Client: A loop tryptophan marks this site on the MmcQ/YjbR family DNA-binding protein from Actinomyces.

The target is: MTAPLRRSPRPDGSSRRVDEATAAARRDELMAKAASLPGAWAGHKPEWDIPVASVGPRLFLLLIPHTDGRLLANVKLDPEDVVAVRAAFEWVEPGFHQSKRHWVSIDLTSPDYRTDEATAMVEDSYRLVLSLLTRRVREAVLLADAAGSPARPTWQW

The starting minibinder is: MLPPPGSDDDELTRARRYAEMYLRFLRMLRAMLRDYEEALRSGDAELAEYILADFYDFFFDDDDD

The two are predicted to dock like this:
């Protein structure tokens, strides 16, 4: 006896995933949002072969292909917020290959994905990670941004 | 020998994704260890601690929290 938890396919014939172009557009939107945050860098990390975003020497967004073919956006949140967003959104899962207490995976292939909620989680991740920097490093990052200096990826710190 | 086209199991595709995942994780590990050692060598203990924090975030998949 099995108890499947699957839902019916959507009426338009889509089963569980949007097409690759839509998932890529969602990725690009989150990367652009991350890059817009003060002192943040967003780009391709060559040795890891994935897009990431960082503030100072710390990461706050990673775009990770899942082995099941989905594209995931991993972000860091306070544990209370992890519990809340996982309860509120089926398309938000425990962090793939990261601490599940602080990380969630946003399923960019989900038909239920909402850009405003995903964007807000990226902003929240940025604020959390910025707050984890020492005062000296945080002030240096924000001062350089205010002076118009380009942000640097983690591996240039 | 090539896999059957149009197969519903997508076995070759899944095998390729697993291989890509493992190679990526090996590159990530190597890069983080290199950067950590360089931070220590340069005397930048604060940077070394930041690298270690990201390392623990990524490589310690703890489900019990």
């Amino acid at each position: 006896m099995t108890a499947p938890l699957r839902r019916s396919p959507r009426p338009d014939g889509s089963s569980r995933r949007v097409d690759e172009a839509t998932a890529a557009a969602r990725r690009d939107e989150l990367m652009a949002k991350a890059a817009s945050l003060p002192g943040a860098w967003a780009g391709h990390k060559p040795e890891w072969d994935i897009p990431v975003a960082s503030v100072g020497p710390r990461l706050f967004l990673l775009l990770i292909p899942h082995t099941d073919g989905r594209l995931l956006a991993n972000v860091k949140l306070d544990p209370e917020d992890v519990v809340a967003v996982r309860a509120a959104f089926e398309w938000v899962e425990p962090g793939f290959h990261q601490s599940k207490r602080h990380w969630v995976s946003i399923d960019l292939t989900s038909p239920d994905y909402r850009t405003d909620e995903a964007t807000a989680m990226v902003e929240d991740s940025y604020r959390l990670v910025l707050s984890l920097l020492t005062r000296r490093v945080r002030e240096a990052v924000l001062l350089a941004d205010a002076a118009g200096s380009p942000a640097r990826p983690t591996w240039q710190w | 020998m090539l896999p059957p086209p149009g197969s519903d199991d997508d076995e070759l595709t899944r095998a390729r994704r697993y291989a890509e995942m493992y190679l990526r994780f090996l590159r990530m590990l190597r890069a983080m260890l290199r950067d950590y050692e360089e931070a220590l060598r340069s005397g930048d203990a604060e940077l070394a601690e930041y690298i270690l924090a990201d390392f623990y975030d990524f490589f310690f998949d703890d489900d019990d929290d």

How do they meet?

Consultant: Every structure and outcome here is computed, not measured. The binder's first helix lies against that tryptophan, target Trp48, while its second runs past target Arg58.

Client: Take the binder mutations p.Met21Gln and p.Asp35Leu. Met21 rests against target Thr67 and His97; Asp35 has no steady partner.

Consultant: The mutant ranks worse. Gln21 trades target His97 for Phe96, and Leu35 reaches target Trp155. A polar amide may pack less well than methionine, but either mutation could be responsible.

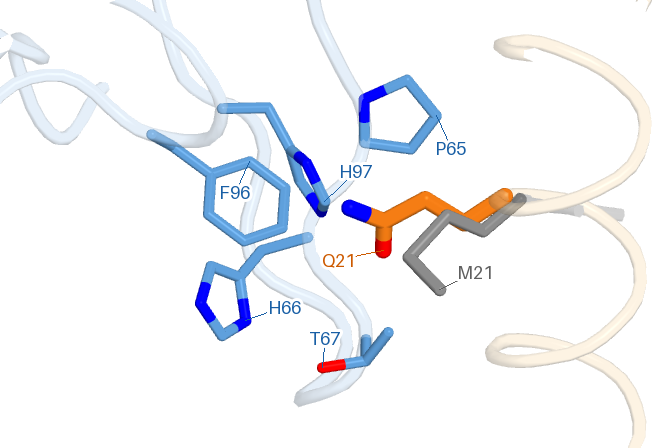
p.Met21Gln near target Thr67, Phe96 and His97, with the old side chain gray, the new orange and target residues blue. These views use one predicted model apiece and draw its polar contacts as dashes; only those that persist from model to model count as bonds in the text.

Client: What about p.Asp35Glu with p.Asp57Asn? Asp35 is free, while Asp57 forms salt bridges with target Arg58 and Lys76 and hydrogen bonds with Ser99 and Trp103.

Consultant: A large predicted loss, with no reliable placement of the binder. Removing the charge between two basic residues is the likelier cause, though it isn't isolated.

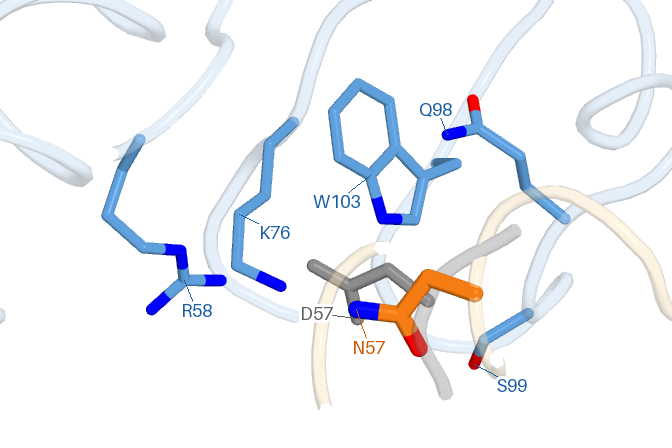
p.Asp57Asn among target Arg58, Lys76 and Trp103.

Client: And p.Phe59Leu with p.Phe60Leu? Phe59 has no lasting contact, and Phe60 grazes target Ser99.

Consultant: Predicted binding is sharply reduced. The leucines' contacts match the old ones, so they don't explain it.

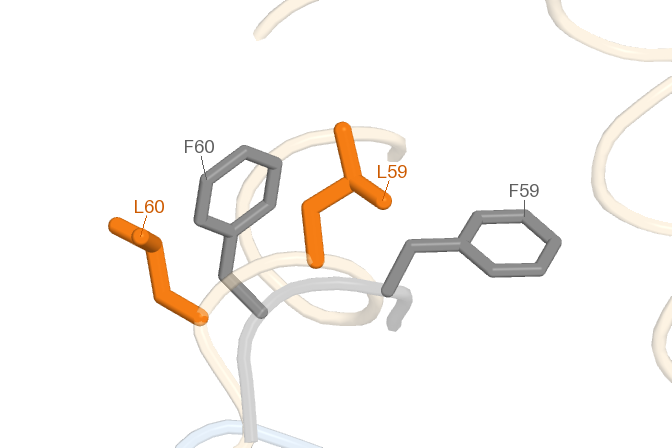
p.Phe59Leu and p.Phe60Leu, with no target residue close enough to draw.

Client: Binder Asp62 sits unengaged in a loop. Does p.Asp62Ser matter?

Consultant: Predicted binding is essentially unchanged, and the starting design remains the incumbent. Ser62 brushes target Arg101 and binder Asp61 meets target Lys100, apparently adding little.

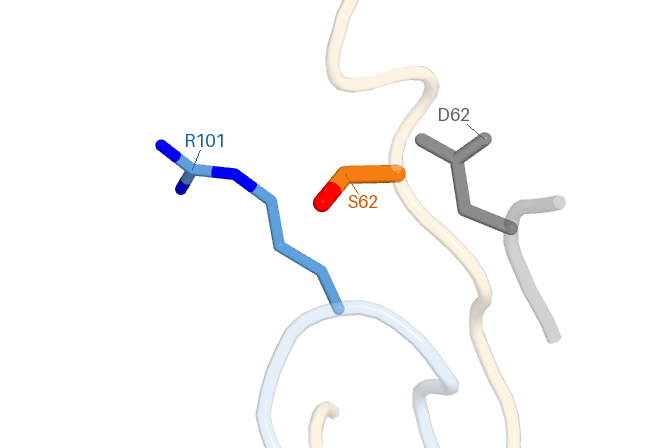
p.Asp62Ser by target Arg101, with the old binder laid onto the new pose.

Client: How does p.Arg34Pro fare? The arginine pairs with target Glu47.

Consultant: It ranks far worse. That salt bridge goes, as does binder Asp54's hydrogen bond to the target Leu59 backbone. Proline probably distorts the first helix and unsettles the second.

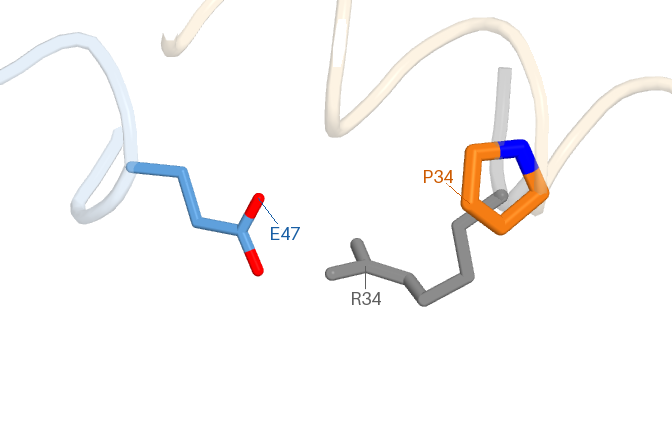
p.Arg34Pro beside target Glu47.

Client: Consider p.Arg17Gln, where the arginine lies along target Thr67 and Gly69.

Consultant: It scores below the incumbent. Gln17 only skims Thr67, suggesting it is too short to cover that target loop.

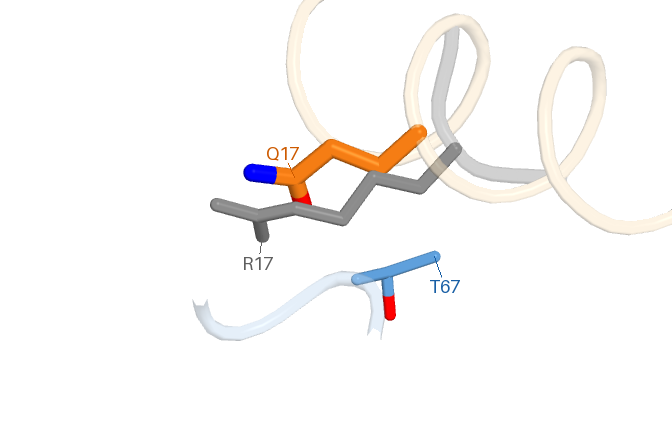
p.Arg17Gln by target Thr67, with the old binder laid onto the new pose.

Client: What of p.Glu46Asp with p.Asp65Gly? Glu46 hydrogen-bonds to target Thr134 and pairs with Arg136; Asp65 holds nothing.

Consultant: The predicted effect is negative. Neither new residue keeps a steady contact. Aspartate retains the charge at 46 but, one carbon shorter, probably reaches less well.

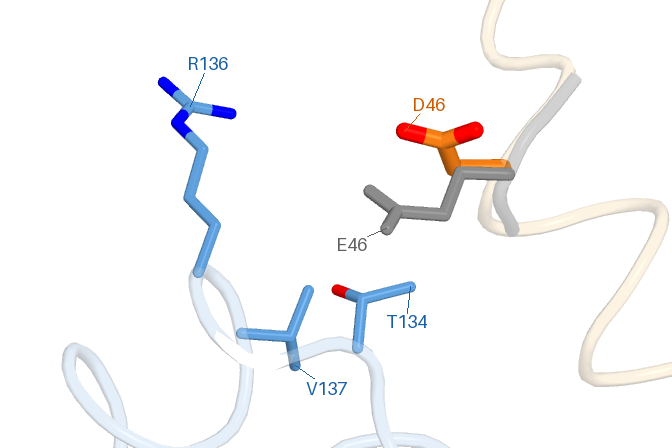
p.Glu46Asp near target Thr134, Arg136 and Val137.

Client: Suppose we combine p.Met21Ala and p.Arg34Glu. Met21 touches target Thr67 and His97, and Arg34 pairs with target Glu47.

Consultant: That scores far below the incumbent. Ala21 hardly reaches its neighbours, and Glu34 loses the bridge. Binder Arg17 gains a hydrogen bond, but binder Asp54 loses its bond to target Leu59. Lost packing and repulsion from Glu47 may both contribute.

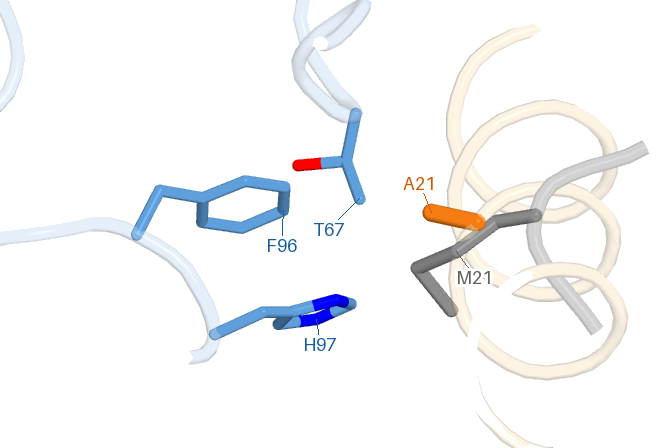
p.Met21Ala near target Thr67, Phe96 and His97.

Client: And p.Arg34His with p.Phe58Gln? Arg34 has that same bridge; Phe58 leans on target Leu62 and Gln98.

Consultant: Predicted binding is reduced. His34 finds no partner, while Gln58 hydrogen-bonds to target Gln98 but leaves Leu62. The new bond may not repay the lost bridge and hydrophobic contact.

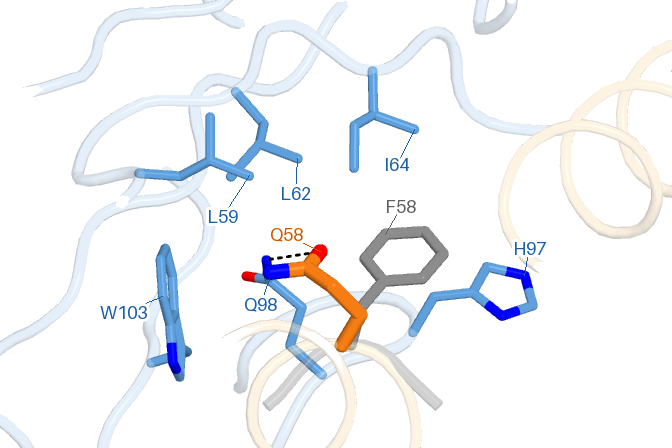
p.Phe58Gln among target Leu59, Leu62 and Gln98.

Client: Binder Met28 lies against target Trp48. What does p.Met28Phe do?

Consultant: It brings a large predicted loss. Phe28 keeps target Trp48 and adds Leu62, but binder Arg24 loses its hydrogen bond to Trp48, and binder Met32 its packing there. The rigid ring seems to displace its neighbours.

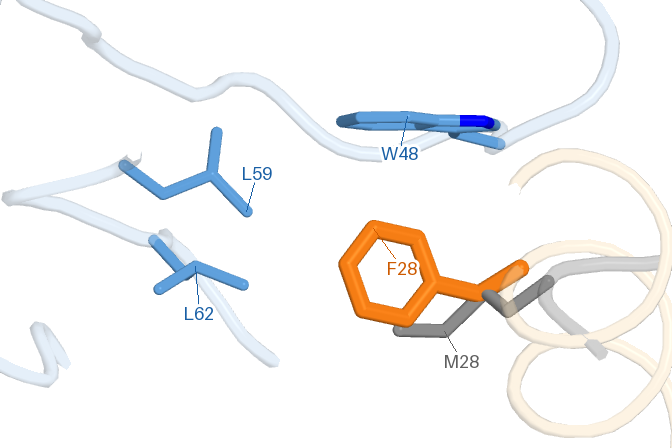
p.Met28Phe against target Trp48, Leu59 and Leu62.

Client: How about p.Arg17Leu with p.Glu46Phe? Arg17 covers target Thr67 and Gly69; Glu46 holds target Thr134 and Arg136.

Consultant: The mutant ranks far worse, and its pose is too uncertain to read contacts from. Hydrophobic replacements plausibly suit these polar patches poorly.

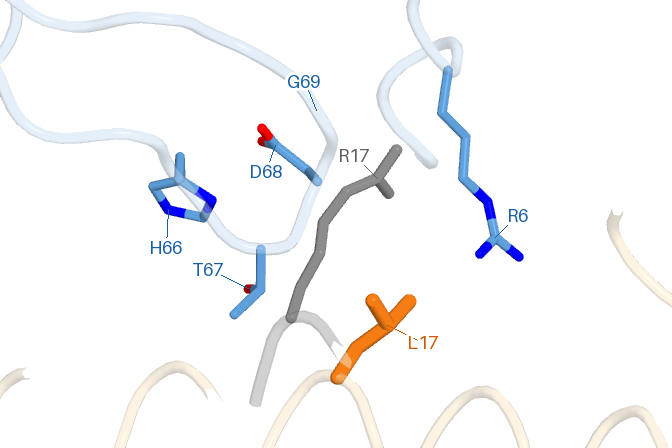
p.Arg17Leu near target Thr67, Asp68 and Gly69.

Client: Take p.Tyr18Ser with p.Arg24Tyr. Tyr18 touches target Thr67; Arg24 hydrogen-bonds to the target Trp48 backbone and lies across Ile50 and Pro65.

Consultant: The predicted effect is strongly negative. Ser18 scarcely meets Thr67, and Tyr24 sits on target Asp49 and Pro65 without the backbone bond. Either loss could outweigh the contacts gained elsewhere.

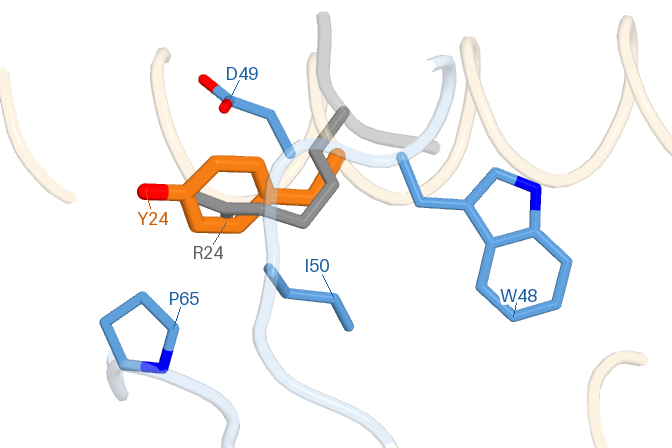
p.Arg24Tyr among target Trp48, Asp49, Ile50 and Pro65.

Client: What about p.Phe58Leu, replacing the ring against target Leu62 and Gln98?

Consultant: It ranks better and becomes the incumbent. Leu58 contacts target Trp48 and Gln98, and binder Phe60 gains a backbone hydrogen bond with target Ser99. A smaller side chain that stays hydrophobic may let the helix settle more comfortably.

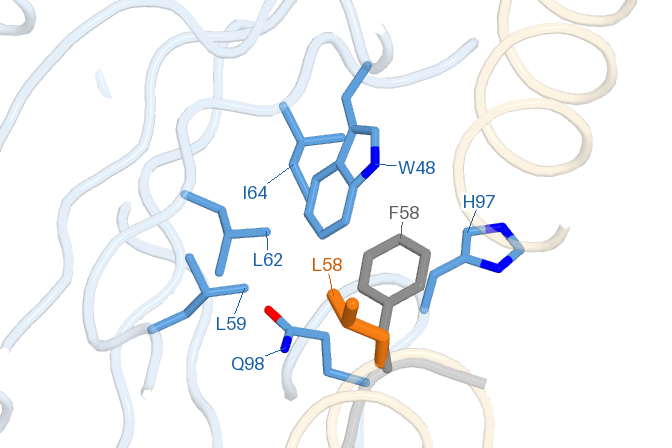
p.Phe58Leu among target Trp48, Leu62 and Gln98.

Client: On that design, add p.Glu46Asp and p.Asp57Glu. Glu46 holds target Thr134 and Arg136; Asp57 engages target Arg58, Lys76, Gln98, Ser99 and Trp103.

Consultant: A predicted loss. The salt bridges survive, but Asp46 lets go of target Thr134, and Glu57 of target Gln98 and Trp103. Binder Phe60's backbone bond also goes. Length appears to matter as well as charge.

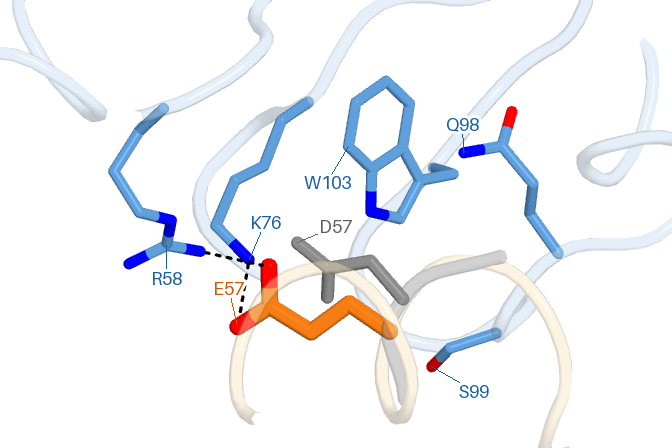
p.Asp57Glu among target Arg58, Lys76, Ser99 and Trp103.

Client: And p.Arg27Tyr with p.Phe59Met? In the incumbent, Arg27 grazes target Glu47, and Phe59 target His97.

Consultant: The pair ranks worse. Tyr27 brushes target Glu47 and Trp48, and Met59 has no steady contact. Such faint changes offer no clear explanation.

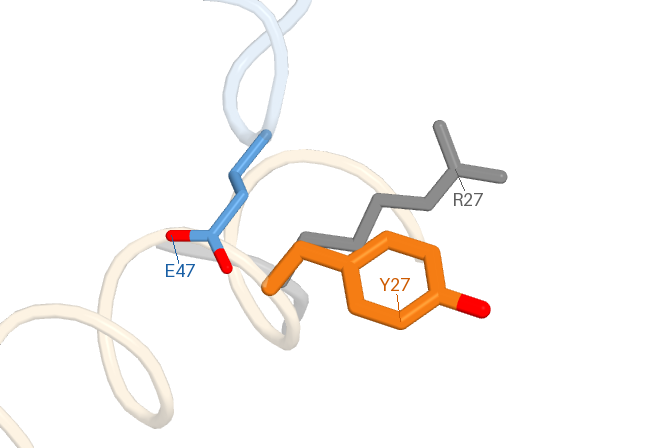
p.Arg27Tyr beside target Glu47.

Client: What happens with p.Arg24His? The arginine bonds to the target Trp48 backbone and rests on Trp48, Ile50 and Pro65.

Consultant: It scores below the incumbent. His24 bonds to the backbone of both target Trp48 and Asp49, yet binder Leu58 loses target Gln98. The shorter ring may shift the binder at a cost elsewhere.

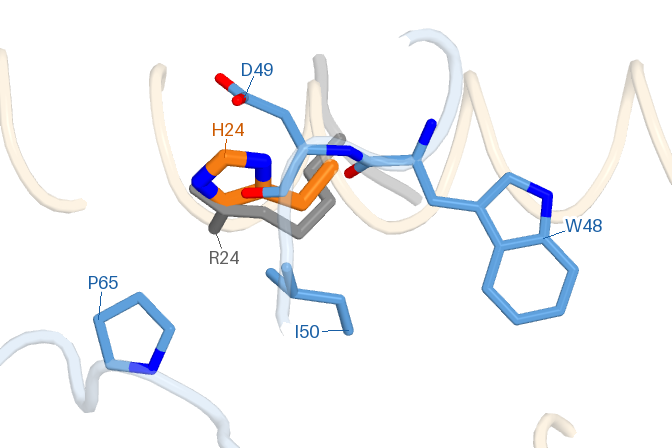
p.Arg24His among target Trp48, Asp49, Ile50 and Pro65.

Client: Consider p.Ala31Asp with p.Tyr50Phe. Ala31 skims target Glu47 and Trp48. Tyr50 nestles among target Pro57, Arg58, Leu133 and Val137, hydrogen-bonding to Thr134.

Consultant: Predicted binding is improved, and both mutations join the incumbent. Asp31 pairs with target Lys45 and hydrogen-bonds to Trp48, despite Glu47's like charge nearby. Phe50 keeps the packing and touches target Thr134 without hydrogen bonds. On the binder, Arg34's bridge, Leu58's tryptophan contact and Phe60's backbone bond all lapse. The gain could come from Asp31's polar contacts, from no longer burying a hydroxyl, or both.

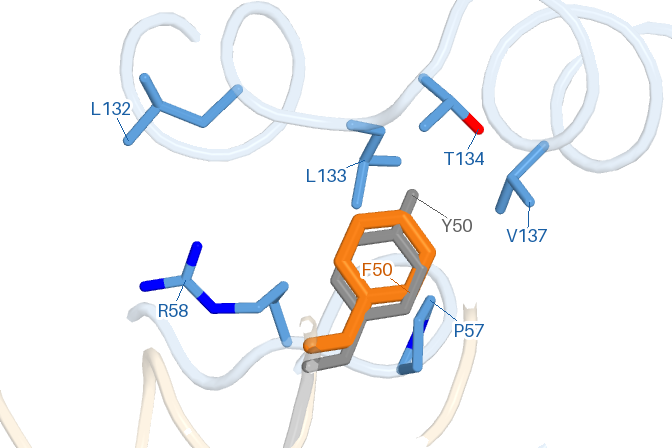
p.Tyr50Phe among target Pro57, Arg58, Leu133, Thr134 and Val137.

Client: How about p.Ala15Arg with p.Leu47Val? Ala15 has no target partner; Leu47 meets target Trp157.

Consultant: The predicted effect is negative. Arg15 stays unengaged and Val47 keeps Trp157, but binder Asp57 loses its hydrogen bond to target Trp103. Valine's weaker preference for helices might contribute.

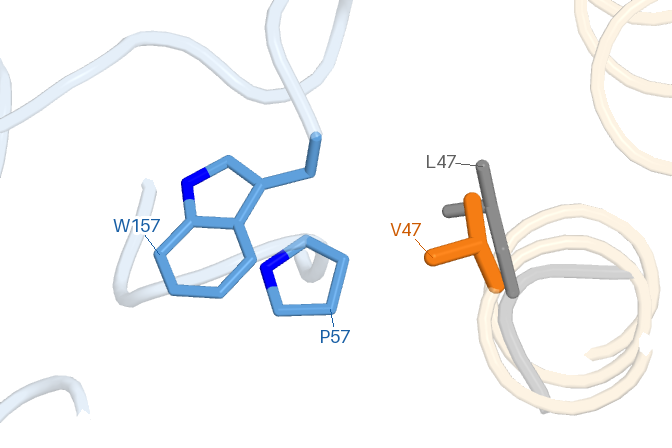
p.Leu47Val near target Pro57 and Trp157.

Client: And p.Arg27Met, where the arginine lightly touches target Glu47 and Trp48?

Consultant: It ranks about level, so the incumbent stays. Met27 makes the same glancing contacts, suggesting the charge matters little here.

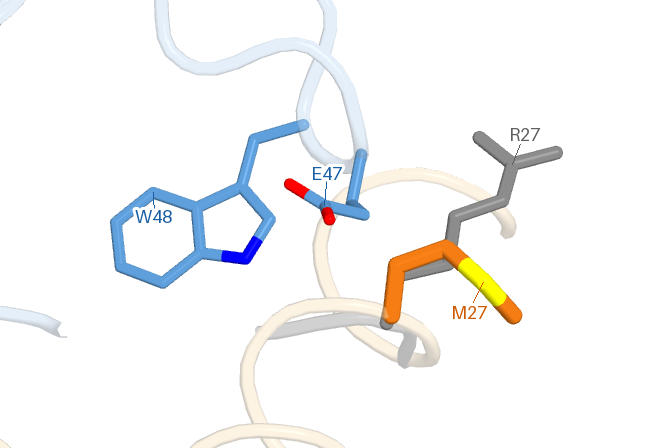
p.Arg27Met beside target Glu47 and Trp48.

Client: Which design comes out best?

Consultant: The one carrying p.Ala31Asp, p.Tyr50Phe and p.Phe58Leu. It ranks better than the start and has a confidently predicted interface.

Its sequence is: MLPPPGSDDDELTRARRYAEMYLRFLRMLRDMLRDYEEALRSGDAELAEFILADFYDLFFDDDDD

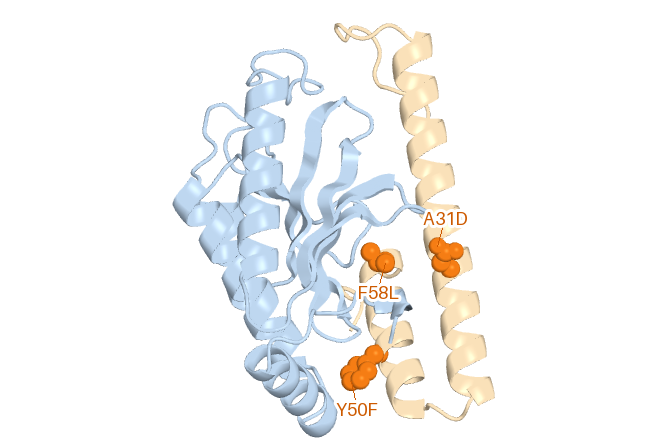
The whole final complex, target pale blue and binder pale orange, with side chains that differ from the start as orange spheres.

Client: So what does this target want from a binder?

Consultant: On the binder's second helix, the predictions favor acids of the appropriate length: Asp54 and Asp57 at the basic patch around target Arg58, and the longer Glu46 reaching target Thr134. Hydrophobic binder residues accompany them, with Leu47 on target Trp157, Phe50 against target Leu133 and Val137, and the compact Leu58 by target Leu62 and Gln98.

On the first helix, they favor surrounding target Trp48 with flexible Met28 and Met32 and hydrogen bonds from Arg24 and Asp31, though Asp31's benefit is only seen together with Phe50. The binder's long Arg17, Tyr18 and Met21 cover target Thr67.

They argue against proline at binder position 34, rings at 24 or 28, and shortening 17. Judging from paired mutations, they also disfavor neutralizing or lengthening Asp57, shortening Glu46, and replacing Phe59 and Phe60, even though those two hardly touch the target.